# A nanobody on a bacterial DNA-binding response regulator

The starting design was a nanobody that sat across two helices and the neighbouring loops of a bacterial DNA-binding response regulator. All structures here were computed, and the effects on binding, however plausible, were predicted rather than measured.

Target: MRKQIRLLIVDDSPGYSELLKDSSDIWNEYYEVLVTHVATASEAVHQIAAGGAHVVMVDAHLSCINTLEFVKEVSCSSLPIVVMSEGCSTELDVTVREWGAADYIAKTADPDEVENTLMRLAELSTDTLHVH

Starting nanobody: QVQLVETGGGLVQAGGSLRLSCVASGGTSGIILMGWFRQAPGKERDFVAGISWKGGGTYYQDSVKGRFTISRDNAKNTVYLQMNSLKPEDTAVYYCKALVGDDNRPFSQSHVWGRGTLVTVSS

Co-folded model of the target and the binder:
């Protein structure tokens, strides 16, 4: 049975999460990716606290909350946060990593880039254990 | 091995106030979030409020926003829920919740619940 990865998308609109849900049906042979979408940071905290999230992808420009503060307060290795944005930006990529984000993805990128990011995050934990 | 103990529940008339407390003990260094859920008879547990452990950011379910306030006292490892303007529909068992992370393992999370404290709001 494949290991499950619960991906929580925090985005004002559902369009991107619907794309990712459709794409996840054909993703990776090693993990089952379950995509859930919420529109607000408070709903995100609800889902995270209820055990509904392994990885959080949050839009860089949430309308009702400062994404920087959310990332700084919540992101850690056991709950990685990936920041996503409408377009590609090297400056934003650097900035969100300084906030403590685990990665950055442009929404214009191939949805399979999300799968690659999830696999990398999962394997970093596995690689750390085996290196000892 | 975080343990959570709630206190402060009781019977109160509509319009009244109560303050719930949740004391965290054990290995608290890995706490990411703490918060409160409630379960009314015949219902599923529902989110009430949360607070980030490091930064103190607060998050509320819409139905309690403006009436309930979550806060923390770092020195006592305690989280509070101040409940004002209570209504009969707030009647529930209130559970403290902690999300605890293992810094060495992505996706490795512990979900710790308190035993709950009953709040009854009479009309």
């Amino acid at each position: 049975m494949r290991k499950q990865i619960r991906l929580l998308i925090v985005d004002d609109s559902p369009g991107y999460s619907e794309l990712l849900k459709d794409s996840s049906d054909i993703w990776n042979e090693y993990y089952e990716v379950l995509v859930t979408h919420v529109a607000t940071a408070s709903e995100a905290v609800h889902q995270i606290a209820a055990g509904g999230a392994h990885v959080v992808m949050v839009d860089a420009h949430l309308s009702c909350i400062n994404t920087l503060e959310f990332v700084k307060e919540v992101s850690c290795s056991s709950l990685p946060i990936v920041v996503m944005s409408e377009g590609c930006s090297t400056e934003l990529d650097v900035t969100v990593r300084e906030w403590g984000a685990a990665d950055y993805i442009a929404k214009t990128a191939d949805p399979d880039e999300v799968e690659n990011t999830l696999m990398r995050l999962a394997e970093l934990s596995t690689d750390t254990l085996h290196v000892h | 091995q975080v343990q959570l103990v709630e206190t402060g529940g009781g019977l109160v008339q509509a319009g009244g106030s109560l303050r719930l407390s949740c004391v965290a003990s054990g290995g608290t260094s890995g706490i990411i979030l703490m918060g409160w859920f409630r379960q009314a008879p015949g219902k599923e547990r529902d989110f009430v409020a949360g607070i980030s452990w490091k930064g103190g950011g607060t998050y509320y379910q819409d139905s309690v926003k403006g009436r309930f306030t979550i806060s923390r006292d770092n020195a006592k490892n305690t989280v509070y829920l101040q409940m004002n303007s209570l209504k009969p529909e707030d009647t529930a068992v209130y559970y403290c919740k902690a999300l605890v992370g293992d810094d060495n393992r992505p996706f490795s999370q512990s979900h710790v619940w308190g035993r709950g404290t009953l709040v009854t709001v009479s009309s």

Residues are numbered sequentially along each chain, without an antibody numbering scheme. The binder's Leu33 in CDR1 and framework residues Phe37 and Phe47 covered the target helix carrying Val45, Ile48 and Ala49, while Ile32 rested on the target's Cys76 and Leu79. CDR2 hydrogen-bonded to Glu73 on the second helix and laid Tyr59 against the target's Ala41, Ser42, Val45 and Phe70. CDR3 placed Phe107 in a largely nonpolar patch formed by the target's Ile5, His54, Val55, Pro80 and Ala122.

## CDR2 and the two helices

The variant Gly57→Ser was predicted to bind better than the starting design. Glycine had reached the target's Glu73 through its backbone alone. Serine kept that hydrogen bond and added another from its side chain, and the binder's Lys54 also came to rest on Glu73. A carboxylate can accept several hydrogen bonds, so the extra donor probably helped. This variant became the current lead.

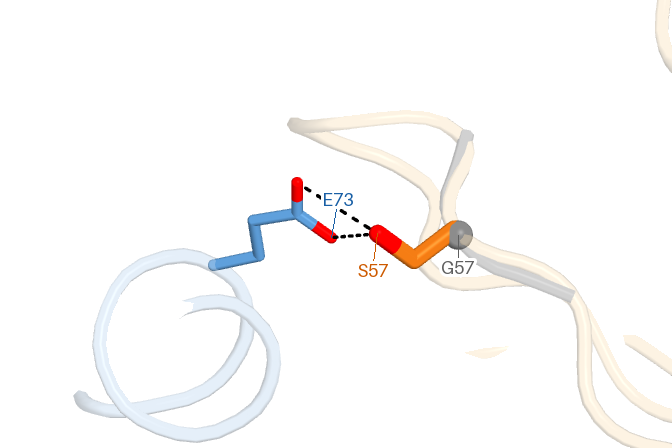
Gly57→Ser beside the target's Glu73, with the old side chain gray, the new one orange and target residues blue. Only one of the repeated predictions is pictured each time, with dashes for its possible hydrogen bonds; the description keeps to bonds found in a majority of the models.

With Ser52→Asn, also in CDR2, predicted affinity decreased sharply. Asparagine retained serine's hydrogen bond to the target's Glu73 and packed against it too, but the binder's Ser57 lost its backbone bond to that glutamate. In CDR3, Ser108 lost a backbone bond to the target's Ser78 and Phe107 left Ile5. Despite some new packing elsewhere, the amide seemed to unsettle the surrounding bonds.

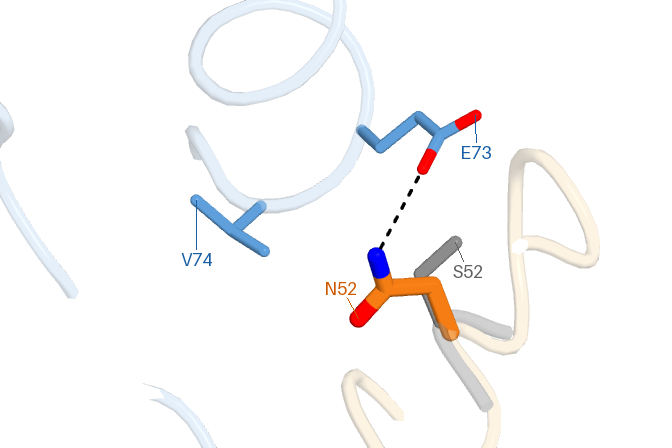
Ser52→Asn with the target's Glu73 and Val74.

Tyr59→Ser was predicted to bind worse than the current lead. The tyrosine had spanned the target's Ala41, Ser42, Val45 and Phe70. Serine formed hydrogen bonds to Ser42 but, of that packing, kept only Val45. The polar bonds apparently could not repay the loss of a broad ring bridging both helices.

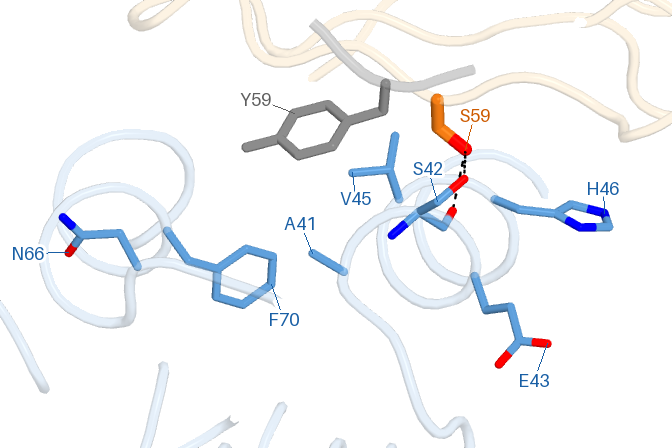
Tyr59→Ser among target residues including Ala41, Ser42, Val45 and Phe70.

Predicted affinity increased with Ser52→Pro. Proline gave up serine's hydrogen bond to the target's Glu73 and packed on both Glu73 and Val74. The binder's Gly56 gained a backbone bond to Glu73, and Pro106 met the target's Glu123. Set beside the asparagine result, this suggested that supporting the loop's grip on the glutamate mattered more at position 52 than bonding to it directly. The current lead now carried Pro52 and Ser57.

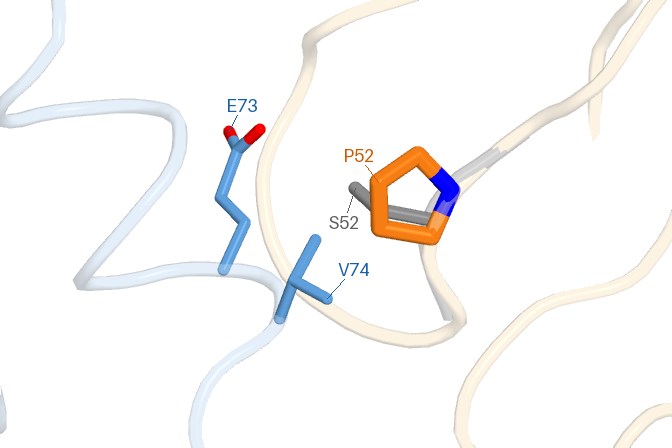
Ser52→Pro with the target's Glu73 and Val74.

## The CDR3 rim and the surface around CDR1

Asn104→Gly, in CDR3, was predicted to be neutral. Asparagine had only grazed the target's Ser77, and glycine made a backbone hydrogen bond to it. A bond at the rim competes with water, and glycine adds flexibility, either of which may have cancelled the gain. The change was not kept.

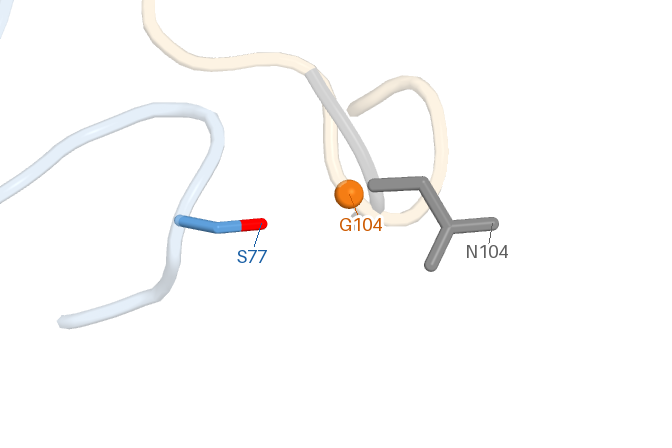
Asn104→Gly beside the target's Ser77.

Predicted binding was likewise about the same with Arg105→Tyr. Arginine had brushed the target's Ser77 and Ser78, and tyrosine brushed only Ser78. Exchanging a charge for a ring probably meant little when neither was engaged, and the current lead stood.

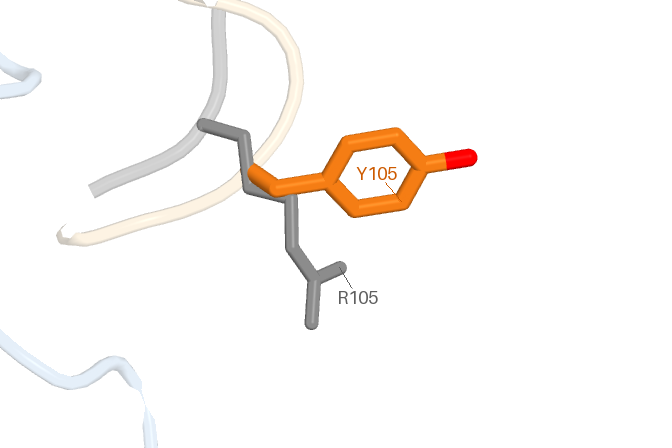
Arg105→Tyr, with no target residue near enough to be drawn.

For Leu33→Trp + Gly50→Ile, predicted binding was much weaker. The binder's Leu33 had packed on the target's Ile48, while Gly50 in CDR2 lay just within reach of Val45. The variant could not be placed reliably on the target. Both changes added bulk facing the same helix, so crowding was a reasonable explanation, though neither could be blamed alone.

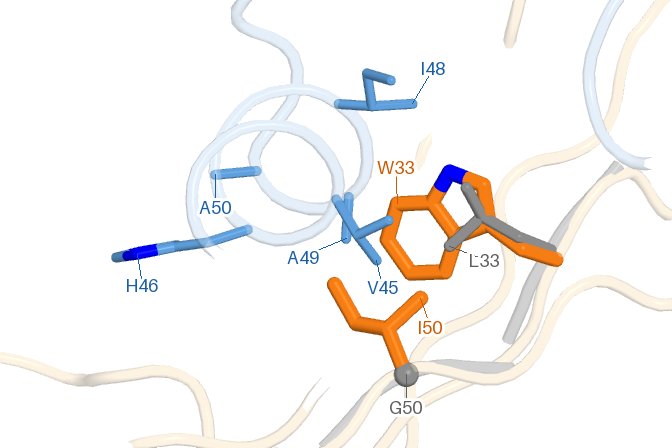
Leu33→Trp + Gly50→Ile laid onto the earlier design's pose, near the target's Val45, His46, Ile48, Ala49 and Ala50.

Asp103→Gln left predicted affinity essentially unchanged. The aspartate had made glancing contact with the target's Ser77 and Ser78, and glutamine did so with Ser77 only. Although the binder's Leu99 gained packing on the target's Ile48, removing this peripheral charge brought no net benefit, and the change was dropped.

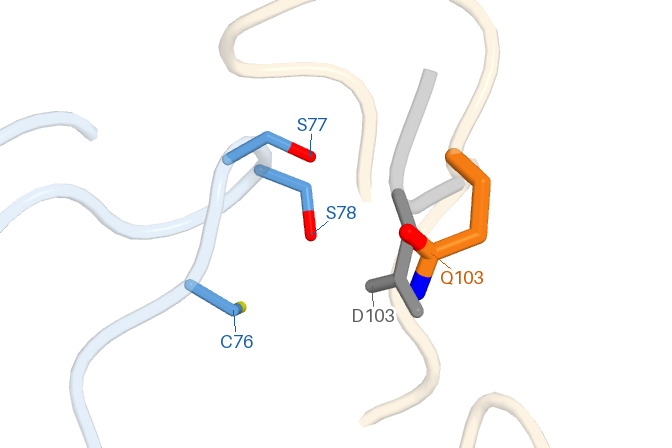
Asp103→Gln near the target's Cys76, Ser77 and Ser78.

The pair Ile32→Ser + Gly50→Asn was predicted to be strongly deleterious. The binder's Ile32 had covered the target's Cys76 and Leu79, and Gly50 had lain close to Val45. No dependable binding arrangement emerged. Serine may have surrendered a useful nonpolar contact, or asparagine may have lacked room. Both variants that replaced Gly50 had fared badly, but each included a second change, so the case for glycine remained circumstantial.

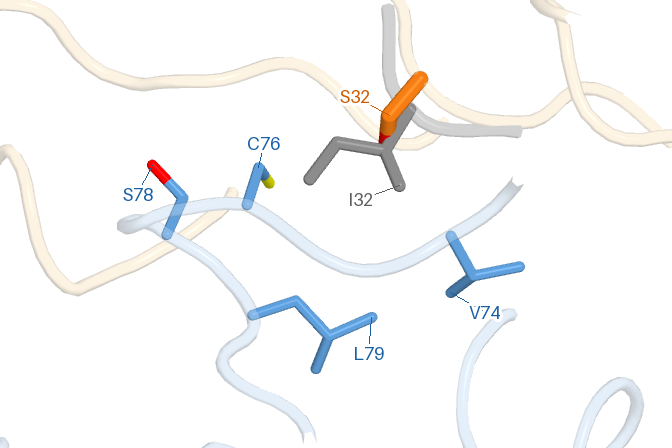
Ile32→Ser, from the paired variant laid onto the earlier design's pose, near the target's Val74, Cys76, Ser78 and Leu79.

Val100→Thr made no appreciable difference to predicted binding. Neither side chain at this CDR3 position held a steady contact with the target, so the new hydroxyl had no evident partner there. The binder's Pro106 shifted from the target's Glu123 to Ser125, and the current lead was retained.

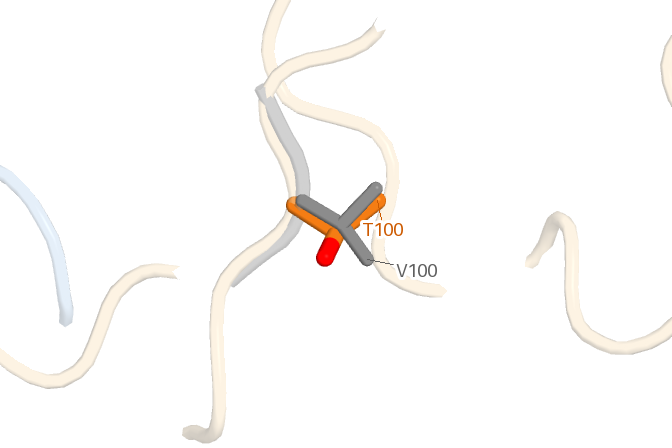
Val100→Thr, with no target residue close enough to appear.

## The aromatic contacts and their surroundings

Predicted affinity was far lower for Gly55→Asp + Phe107→Tyr. In CDR2, a glycine that had skimmed the target's Glu73 became a negative charge close to both Glu69 and Glu73, and the binder's Gly56 and Ser57 lost their backbone bonds to Glu73. In CDR3, tyrosine kept phenylalanine's contacts with the target's Pro80 and Leu121 and reached Ser125, but left Ile5, His54, Val55 and Ala122.

New polar contacts, including a salt bridge from the binder's Arg105 to the target's Asp127, did not compensate. Charge repulsion and a hydroxyl ill suited to a nonpolar patch were both plausible causes, and this variant could not separate them.

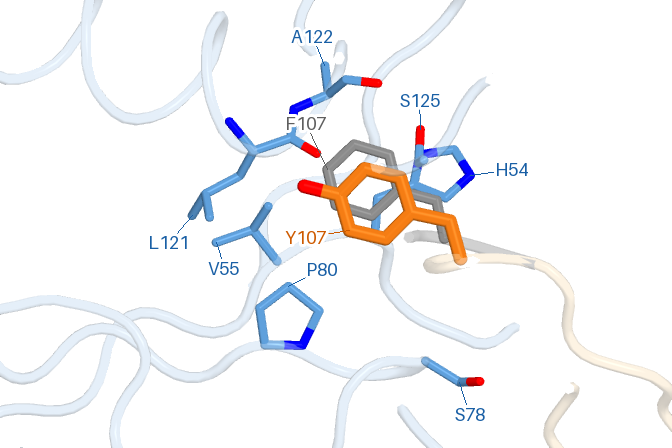
Phe107→Tyr among target residues including His54, Val55, Pro80, Leu121, Ala122 and Ser125.

Lys54→Arg + Tyr59→Leu was predicted to bind much worse. The binder's Lys54 had rested on the target's Glu73, and Tyr59 had bridged the two helices. With both replaced, the complex had no trustworthy model. Arginine preserved the charge whereas leucine removed the ring, which made position 59 the likelier cause without proving it.

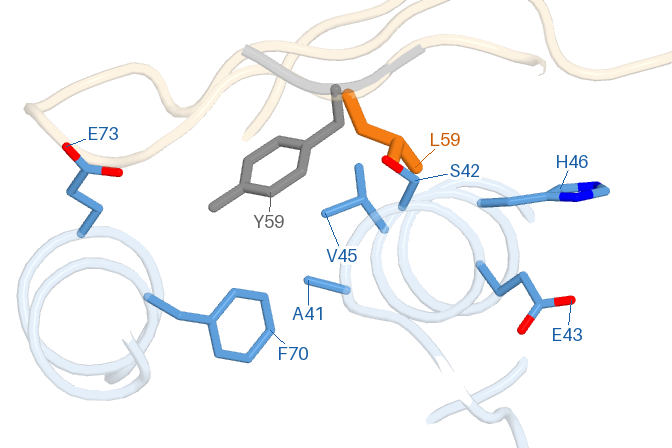
Tyr59→Leu, from the paired variant laid onto the earlier design's pose, near target residues including Ala41, Ser42, Val45 and Phe70.

On its own, Tyr59→Val caused a large decrease in predicted affinity. The variant found no convincing placement, so no new contacts could be assigned. Valine is nonpolar but short, and probably could not cover the stretch from the target's Ala41 to Phe70 as tyrosine had.

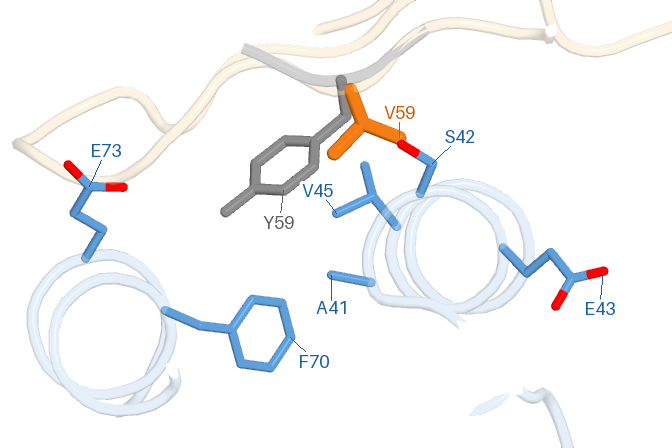
Tyr59→Val laid onto the earlier design's pose, near target residues including Ala41, Ser42, Val45 and Phe70.

Predicted binding was also far weaker with Tyr59→Thr. Again the position on the target was uncertain, so a hydroxyl on a valine-sized side chain did not stand in for the ring. Every replacement at this position was consistent with a need for tyrosine's broad surface. The contacts did not settle why serine, tested in an earlier lead, had cost less than threonine. Tyr59 stayed.

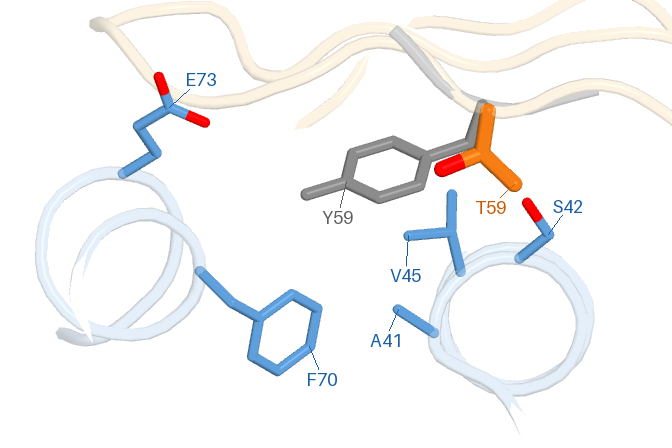
Tyr59→Thr laid onto the earlier design's pose, near the target's Ala41, Ser42, Val45, Phe70 and Glu73.

## CDR3 between the Ser78 loop and the C-terminal helix

Gly101→Asp + Arg105→Leu was predicted to be neutral overall. Where glycine had scarcely met the target's Ser78, aspartate hydrogen-bonded to it and packed on both Cys76 and Ser78. Leucine, like arginine, made only light contact. The binder's Phe107 and Gln109 also gained contacts with Ser78, but Ile32 lost the target's Leu79, Leu33 lost Ile48, and Pro106 lost Glu123. Gains and losses appeared to balance, and neither change was kept.

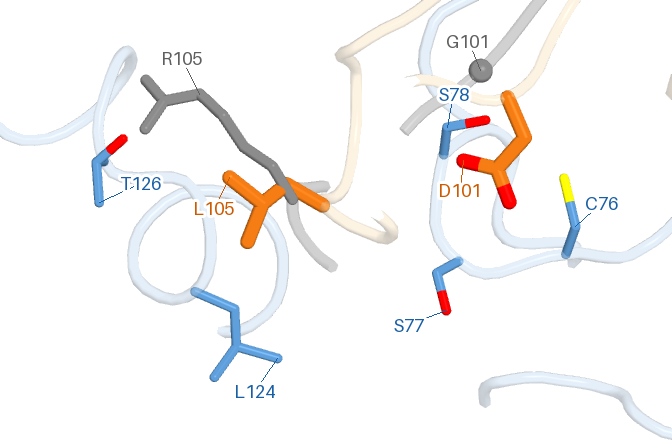
Gly101→Asp + Arg105→Leu near the target's Cys76, Ser77, Ser78, Leu124 and Thr126.

Arg105→Ser + Pro106→Ile was predicted to bind better than the current lead. Serine packed on the target's Ser125, where arginine had only skirted Ser77 and Ser78. Isoleucine exchanged proline's contact with Glu123 for the target's His54, Pro80 and Ala122. The binder's Phe107 moved off the target's Val55, Pro80 and Leu121 and onto Lys3 and Tyr31.

Two adjacent hydrophobic side chains now shared the patch and extended its coverage, which plausibly explained the gain. Neither change was tested alone, so the credit belonged to the pair, and both were kept.

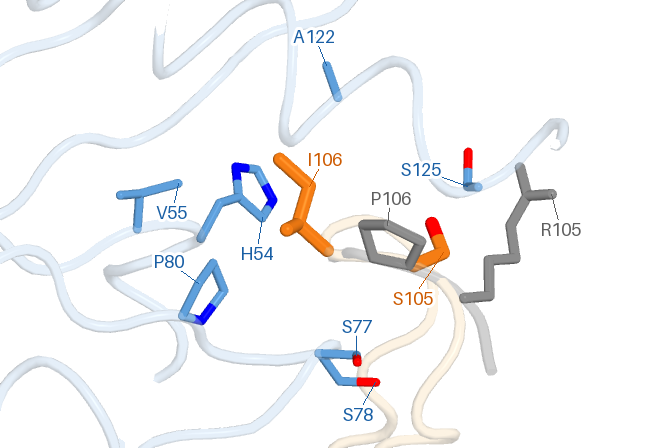
Arg105→Ser + Pro106→Ile among target residues including His54, Val55, Pro80, Ala122 and Ser125.

## The resulting interface

The best design combined Ser52→Pro + Gly57→Ser + Arg105→Ser + Pro106→Ile. It was predicted to bind far better than the starting nanobody, and its interface was modelled with confidence.

Final nanobody: QVQLVETGGGLVQAGGSLRLSCVASGGTSGIILMGWFRQAPGKERDFVAGIPWKGGSTYYQDSVKGRFTISRDNAKNTVYLQMNSLKPEDTAVYYCKALVGDDNSIFSQSHVWGRGTLVTVSS

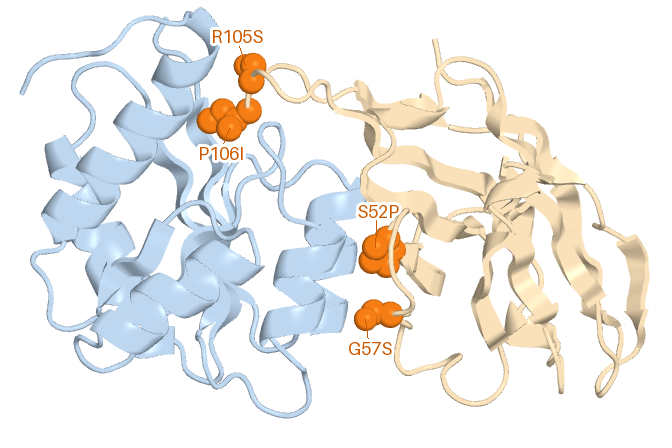
The whole final complex, with the target pale blue, the binder pale orange and side chains that differ from the start as orange spheres.

The predictions favored a binder that engaged three regions. At the target's Glu73, they favored hydrogen-bond donors from the binder's Ser57 and the Gly56 backbone, supported by a compact Pro52. Along the target's Ala41 to Ala50 helix, they favored the broad ring of Tyr59, with Leu33, Phe37 and Phe47 retained as nonpolar cover. At the patch around the target's Ile5, His54, Pro80 and Ala122, they favored hydrophobic side chains at binder positions 106 and 107, with isoleucine introduced alongside Ser105. The binder's Ile32 remained on Cys76 and Leu79, while Lys97 and Gln109 bonded to the target's backbone.

The predictions disfavored asparagine at binder position 52 and small side chains at 59. Less certainly, because the changes came in pairs, they warned against added bulk at 33 and 50, serine at 32, a negative charge near the target's Glu69 and Glu73, and a hydroxyl on the ring at 107. Single changes at the loosely engaged binder positions 100, 103, 104 and 105 offered little predicted gain.